# Designing a nanobody against a Weissella phage tail assembly chaperone

The target is a phage tail assembly chaperone from Weissella, possibly a single domain of it.

Target sequence: MNIKVEQLAKKPFEVKGSVKNLKKTYIFQKEMAQMETLTEDNQGIEVFDAMADMIEKLIDYIDTMLHLTDKQREALEDLEQQEVINIAQYIAMKIMGMDDADIKKALSGEEESDEGLVTPEAE

Starting nanobody, numbered sequentially along the chain: QVQLQESGGGLVQAGGSLRLSCAASGSIISGYTTTWYRQAPGKQREWVATMYVNGFTDYASSVEGRFTLSRDNAKNTVYLQMNSLKPEDTAVYYCNLWQIGRNYWGQGTQVTVSS

In silico complex, binder last:
Amino acid sequence: MNIKVEQLAKKPFEVKGSVKNLKKTYIFQKEMAQMETLTEDNQGIEVFDAMADMIEKLIDYIDTMLHLTDKQREALEDLEQQEVINIAQYIAMKIMGMDDADIKKALSGEEESDEGLVTPEAE
Amino acid sequence: QVQLQESGGGLVQAGGSLRLSCAASGSIISGYTTTWYRQAPGKQREWVATMYVNGFTDYASSVEGRFTLSRDNAKNTVYLQMNSLKPEDTAVYYCNLWQIGRNYWGQGTQVTVSS
């Protein structure tokens, strides 16, 4: 499948919808959910360590799935956190079989949503 | 804003069945990892079952073989079919929709299983 991340390259990344990549995506999703739970249990400075670990997991997932060069990884690390989250979420949804129309609906909400979300088409 | 409504709870005798519903509005439910949790009085919240975006399911060992997840995209709803209910299944059941950095909870529905 082709995954567009214009912040990292002009051409789409070709990523296989393989069982291997699907397993990596499940593991990533479980790890992120577990780390979000841990931030509720942590106190003080330990919350910042957990947040830094979450950001590193996001970057590692994107790097692994897109097979980034060192330059592309550095470019990814230079993006704002919300952009990195949106890229990781978009890749995961594509790997799990959603098309771009459904991903846009899932990320921006339905017409009744009061809050706008960053849309994936820019990434 | 995504909102969740759980329903289908109630009082049932041991060995009976219930079907819980988690209906979403404000987004499409198929774009989320949907998880059922339960919490009995005085206990920690316990993971029950998860449905991923692609429809793959995973179950806690305590409910595997008795509980079944399903999804109806047209109704924007995930179901938890609970069979062979036991008194230890008594709890408030919560639906959770999850994406990275987005975490939505319903208000819960009470399930009570009498002996």

All structures and binding effects here come from computation, not experiment.

## CDR2 and the helix bearing target Tyr26

Step 1. Is there any binding benefit from Y52V?

Result: None; it is a predicted liability. The binder's Tyr52, in CDR2, rests against target Tyr26. With valine, the complex cannot be modelled reliably, perhaps because a short, branched side chain cannot replace the ring. The starting nanobody remains the working design.

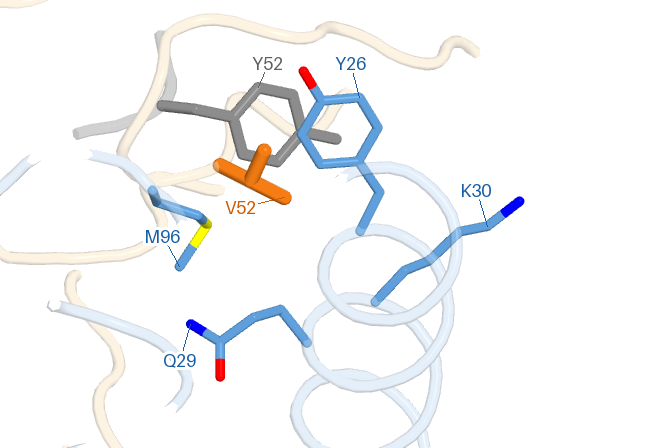
Y52V beside target Tyr26, Gln29, Lys30 and Met96, with the old side chain gray, the new one orange and target residues blue. Here and below, any dashes link polar atoms that lie close in one sampled model; the text follows the consensus of the predictions, so the two can differ.

Step 2. Is N54K expected to increase the binder's affinity for the target?

Result: No; a decrease is expected. Asn54 in CDR2 hydrogen-bonds to target Tyr26 and lies against both that residue and Met96. Lysine leaves the binding arrangement uncertain. A long, charged chain may suit this largely nonpolar spot less than a compact amide, so Asn54 stays.

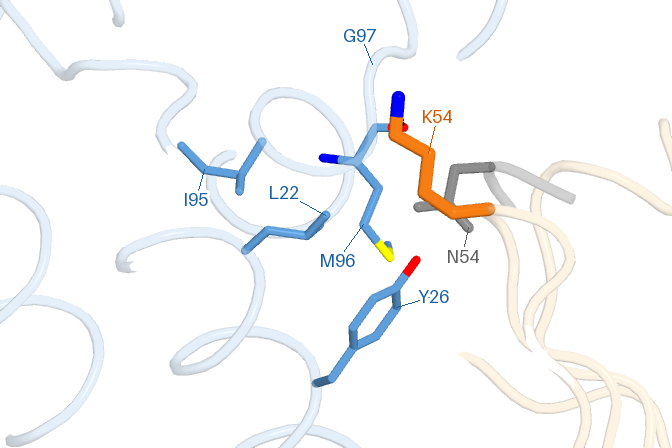
N54K near target Leu22, Tyr26 and Met96.

Step 3. Does Y52F reduce how well the binder holds onto the target?

Result: No, the predicted hold becomes much firmer. Phe52 keeps the contact with target Tyr26 and adds Gln29, Lys30 and Met96, although the binder's Ile28 loses touch with target Ala106. Without its hydroxyl, the ring can probably settle more closely among these side chains. Y52F joins the working design.

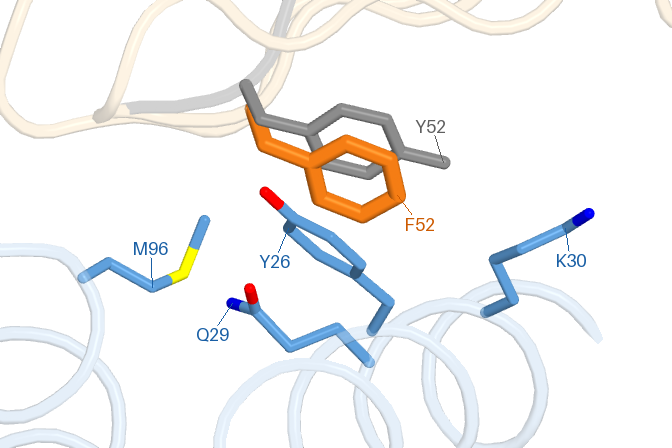
Y52F among target Tyr26, Gln29, Lys30 and Met96.

## The CDR3 and CDR2 contacts around target Gln89 and Met96

Step 4. How does Q99S affect the binder's affinity?

Result: Predicted affinity falls sharply. Gln99 in CDR3 leans on target Met93, and with serine no dependable model of the complex emerges. Serine may be too short to span that gap, and Gln99 is retained.

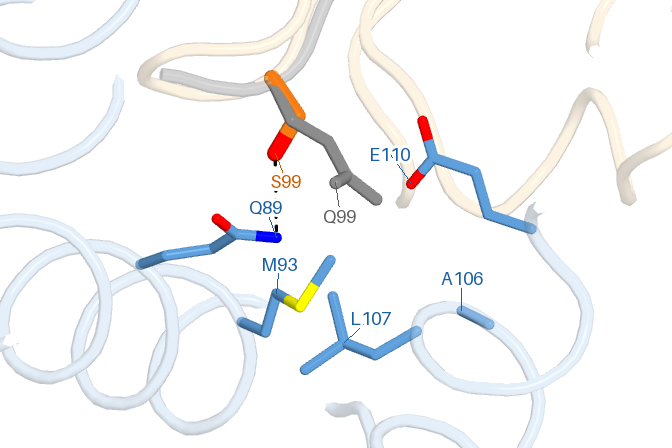
Q99S near target Gln89, Met93 and Ala106.

Step 5. Would F52M be a step backward?

Result: Yes, modelled binding worsens greatly. Phe52 fits against target Tyr26, Gln29, Lys30 and Met96, whereas methionine leaves the binder's placement in doubt. Hydrophobicity alone seems insufficient here, since a flexible chain lacks the ring's flat, rigid face. Phe52 stays.

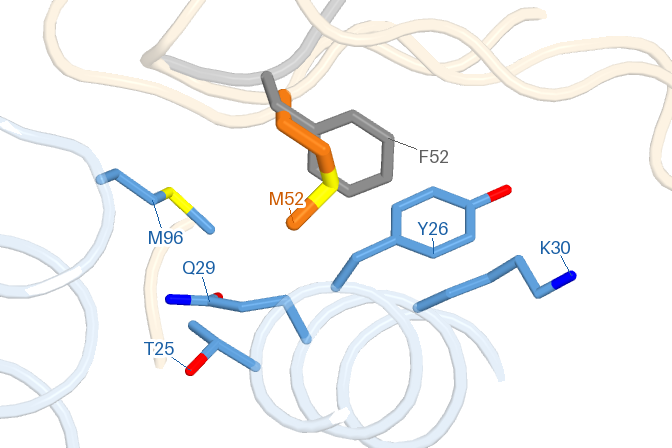
F52M beside target Tyr26, Gln29, Lys30 and Met96.

Step 6. Does Q99H bring any binding benefit?

Result: No, it is predicted to be a liability. His99 gives up target Met93, instead hydrogen-bonding to Gln89 and Glu110 and touching Leu107. The binder's Arg102 trades its hydrogen bond to the target's Leu107 backbone for a salt bridge with Glu110. Binder Ser27 gains a bond to the target's Ala106 backbone, while Phe52 loses target Gln29.

The new polar contacts apparently do not repay those displaced. Together with the serine result, this suggests that glutamine's reach to Met93 matters, and Gln99 is kept.

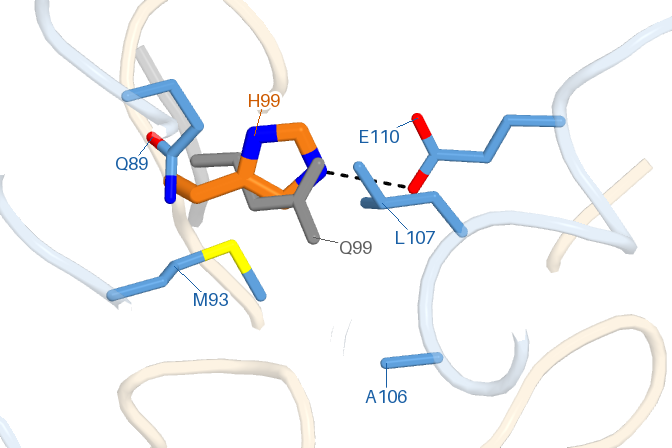
Q99H near target Gln89, Met93, Leu107 and Glu110.

Step 7. Should F52H be expected to raise affinity?

Result: No; a large decrease is expected. Of phenylalanine's partners on the target, His52 retains only Tyr26. The salt bridge from binder Asp58 to target Lys30 disappears, as does the hydrogen bond from binder Trp105 to target Glu40. Binder Ile28 and Arg102 gain contacts around target Ala106, evidently without compensating. A smaller, more polar ring probably fills this site poorly, so Phe52 remains.

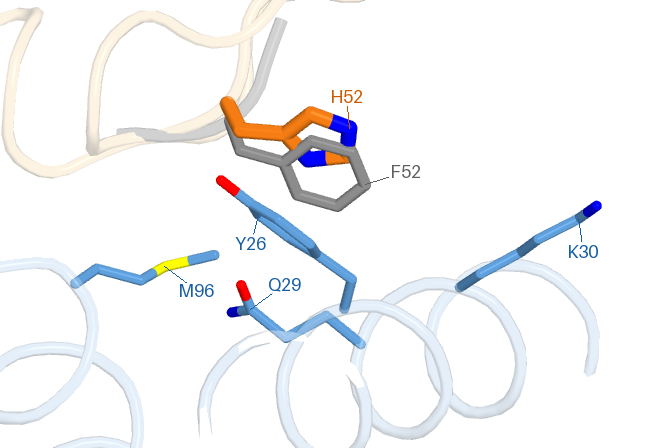
F52H among target Tyr26, Gln29, Lys30 and Met96.

Step 8. Does I100V loosen the binder's hold?

Result: Yes, the predicted hold is reduced. Ile100 in CDR3 sits in a mostly hydrophobic pocket formed by target Phe28, Leu58, Ile85, Ala88 and Gln89. Valine preserves the backbone hydrogen bond to Gln89 but no longer reaches Leu58 or Ala88. Being a carbon smaller, it likely leaves the pocket underfilled. Ile100 stays.

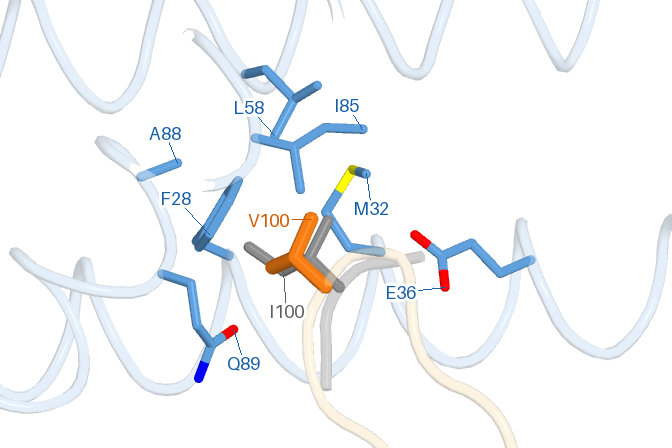
I100V among target Phe28, Leu58, Ile85, Ala88 and Gln89.

Step 9. What effect does F52W have on affinity?

Result: Computed affinity decreases. Trp52 still meets target Tyr26, Gln29 and Lys30 but misses Met96. Binder Ser27 and Ile28 gain contacts around target Ala106, while binder Trp105 loses its bond to target Glu40. The larger ring may shift how the nanobody sits, and the working design keeps Phe52.

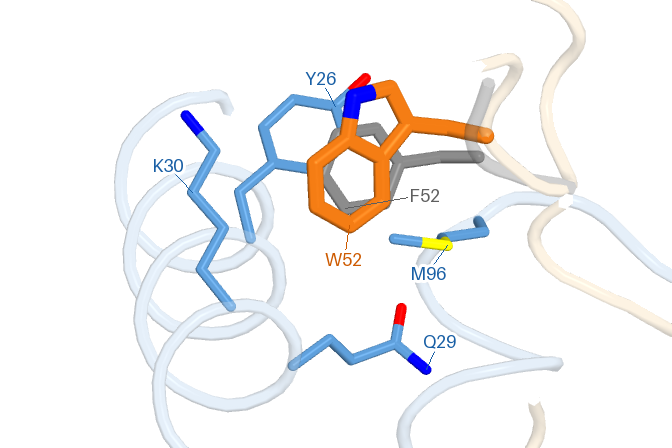
F52W beside target Tyr26, Gln29, Lys30 and Met96.

## The charged surface from target Lys30 to Glu40

Step 10. Would N103S set the binder back?

Result: No, it is a predicted step forward. Asn103 in CDR3 presses against target Glu40 and hydrogen-bonds to it. Serine keeps the bond without the close packing. The contacts alone do not explain the gain, though a smaller side chain may relieve crowding. N103S is carried forward.

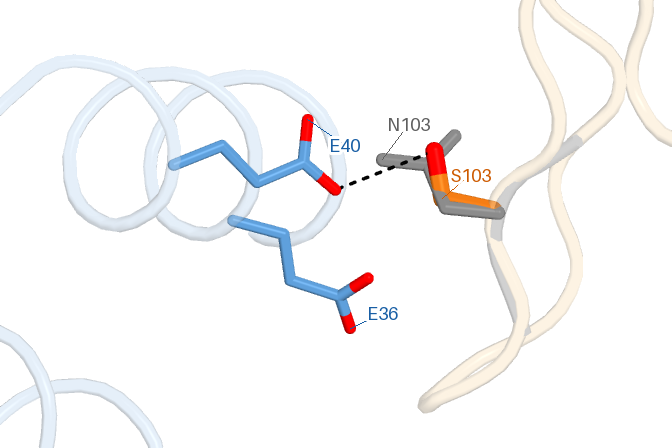
N103S near target Glu36 and Glu40.

Step 11. Does binding benefit from W98R?

Result: Yes, a benefit is predicted. Trp98 in CDR3 covers target Gln29, Met32, Ala33 and Glu36, with a hydrogen bond to Glu36. Arginine retains the Ala33 contact, forms salt bridges with Glu36 and Glu40, and hydrogen-bonds to target Thr37. Binder Ile100 slips out of contact with target Leu58. Matching this acidic patch with a positive charge appears to outweigh the lost packing, and W98R enters the working design.

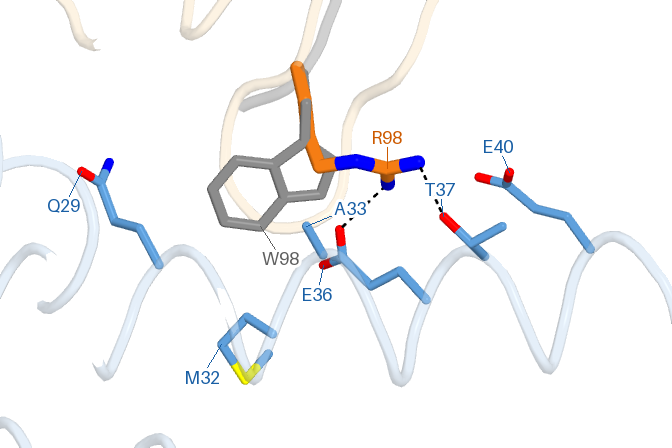
W98R beside target Met32, Ala33, Glu36, Thr37 and Glu40.

Step 12. Is an increase in affinity expected from D58Y?

Result: No; a steep decrease is expected. The binder's Asp58, in CDR2, forms a salt bridge with target Lys30, whereas tyrosine finds no lasting partner. Phe52 also loses Lys30, although binder Ile28 gains target Asp102. The aspartate may both pair with the lysine and hold it against the phenylalanine ring. Asp58 is retained.

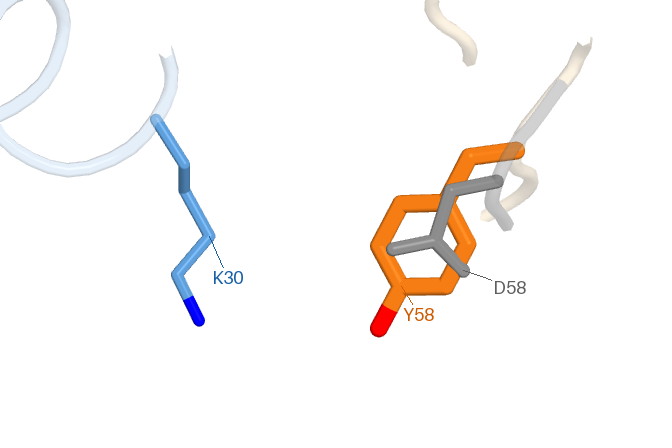
D58Y near target Lys30.

Step 13. Does S103T weaken the binder's grip?

Result: Yes, the modelled grip is much weaker. In the current working design, Ser103 only grazes target Glu40, and threonine does the same, so the contacts do not account for the drop. The extra methyl group might crowd or distort CDR3. Ser103 stays.

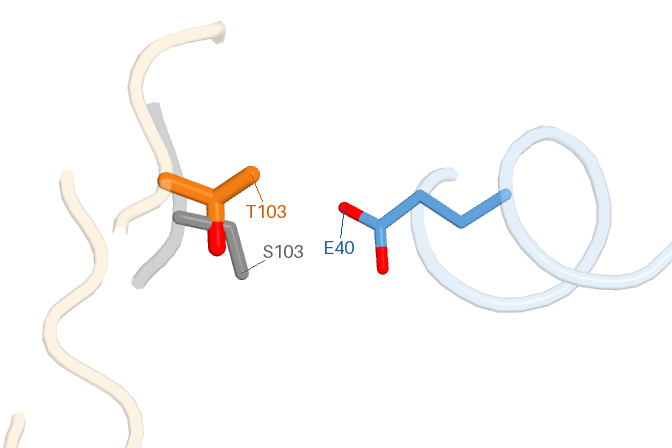
S103T beside target Glu40.

Step 14. How does affinity respond to S103A?

Result: There is no discernible effect on predicted affinity. Alanine, like serine, just brushes target Glu40. With asparagine and threonine each faring worse than serine, small size seems to matter more here than a hydroxyl. The working design keeps Ser103.

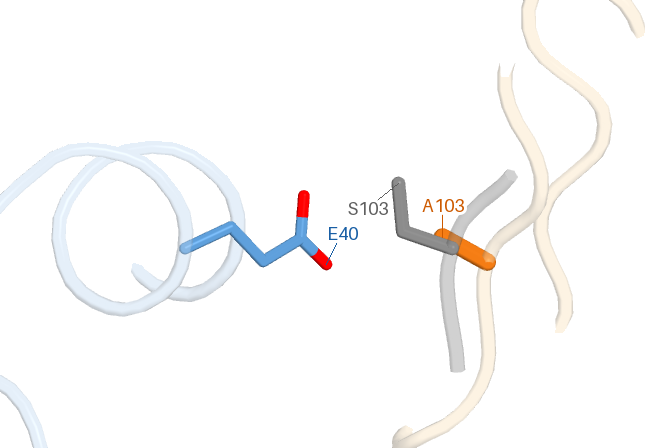
S103A beside target Glu40.

## The target helix around Ala106 and Leu107

Step 15. Would R102Y be a move backward?

Result: Yes, predicted binding worsens considerably. The binder's Arg102, in CDR3, hydrogen-bonds to the backbone of target Leu107. Tyrosine loses this bond and makes only glancing contact with target Gln82. Arginine's long, positive side chain plausibly suits the exposed carbonyls near the end of a helix, and it is kept.

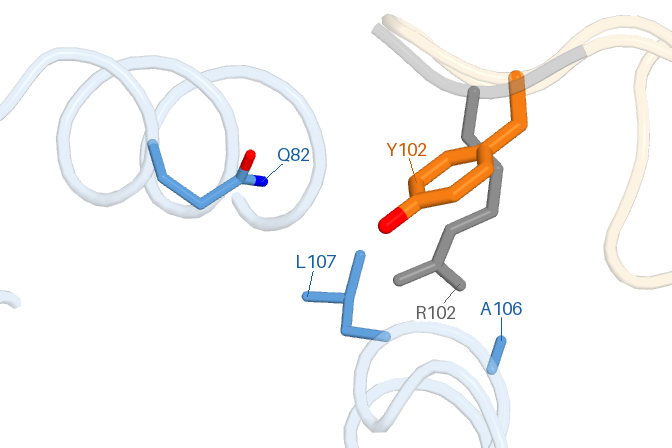
R102Y near target Gln82, Ala106 and Leu107.

Step 16. Is there a binding benefit from G31Y?

Result: Yes, a predicted benefit. Gly31 in CDR1 scarcely reaches target Met93, Met98 and Ala106. Tyrosine lies against target Met98, Lys105 and Ala106, probably filling space that glycine leaves empty. The binder's framework also engages further: Tyr37 hydrogen-bonds to target Thr37, Trp105 rests against that same threonine, and Trp47 meets target Lys30. G31Y is carried forward.

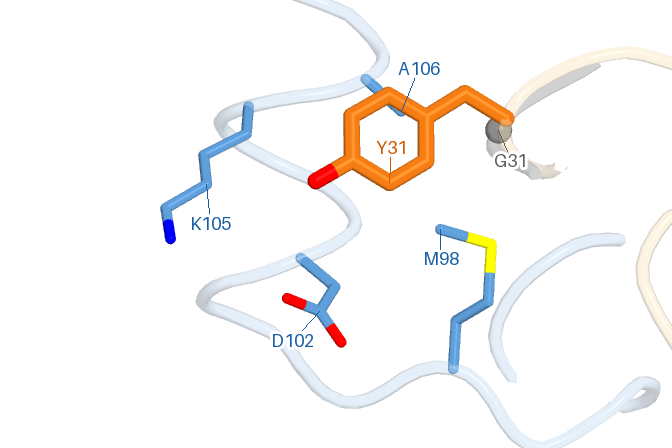
G31Y among target Met98, Asp102, Lys105 and Ala106.

## What this target wants from a binder

The best design carries G31Y/Y52F/W98R/N103S. It is predicted to bind far better than the starting nanobody, and its interface is modelled with confidence.

Final sequence: QVQLQESGGGLVQAGGSLRLSCAASGSIISYYTTTWYRQAPGKQREWVATMFVNGFTDYASSVEGRFTLSRDNAKNTVYLQMNSLKPEDTAVYYCNLRQIGRSYWGQGTQVTVSS

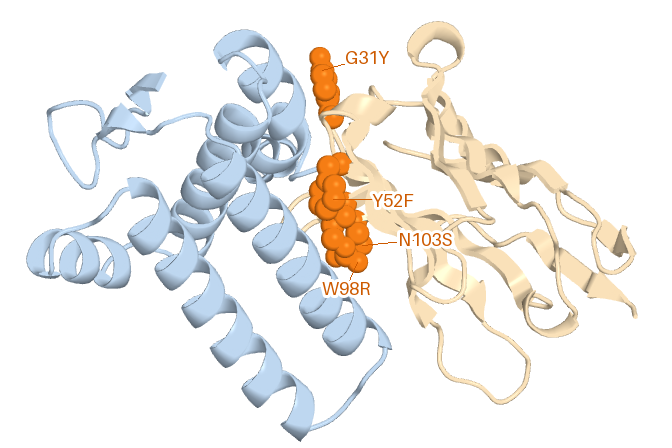
The whole final complex, with the target pale blue, the binder pale orange and side chains that differ from the start as orange spheres.

In CDR2, the predictions favor phenylalanine at position 52, against target Tyr26, Gln29 and Lys30. Valine, methionine, histidine, tryptophan and tyrosine all fare worse, pointing to a nonpolar ring of just this size. They also favor the compact amide of Asn54 beside target Tyr26 and the negative charge of Asp58 opposite target Lys30.

In CDR3, they favor a positive Arg98 facing target Glu36 and Glu40, Gln99 reaching target Met93, and Ile100 filling the pocket at target Phe28, Ile85 and Ala88. Position 103 does best with a small serine or alanine. Arginine is preferred to tyrosine at 102, although it shows no steady contact in the final model.

In CDR1, they favor tyrosine over glycine at 31, against target Met98, Lys105 and Ala106. Framework residues Tyr37, Arg45, Trp47 and Trp105 also contact the target, including a salt bridge from Arg45 to target Asp41, but none was varied.

The predictions argue against shortening the side chains at binder positions 99 and 100, placing histidine at 99 or lysine at 54, enlarging 103, or trading the charges at 58 and 102 for tyrosine.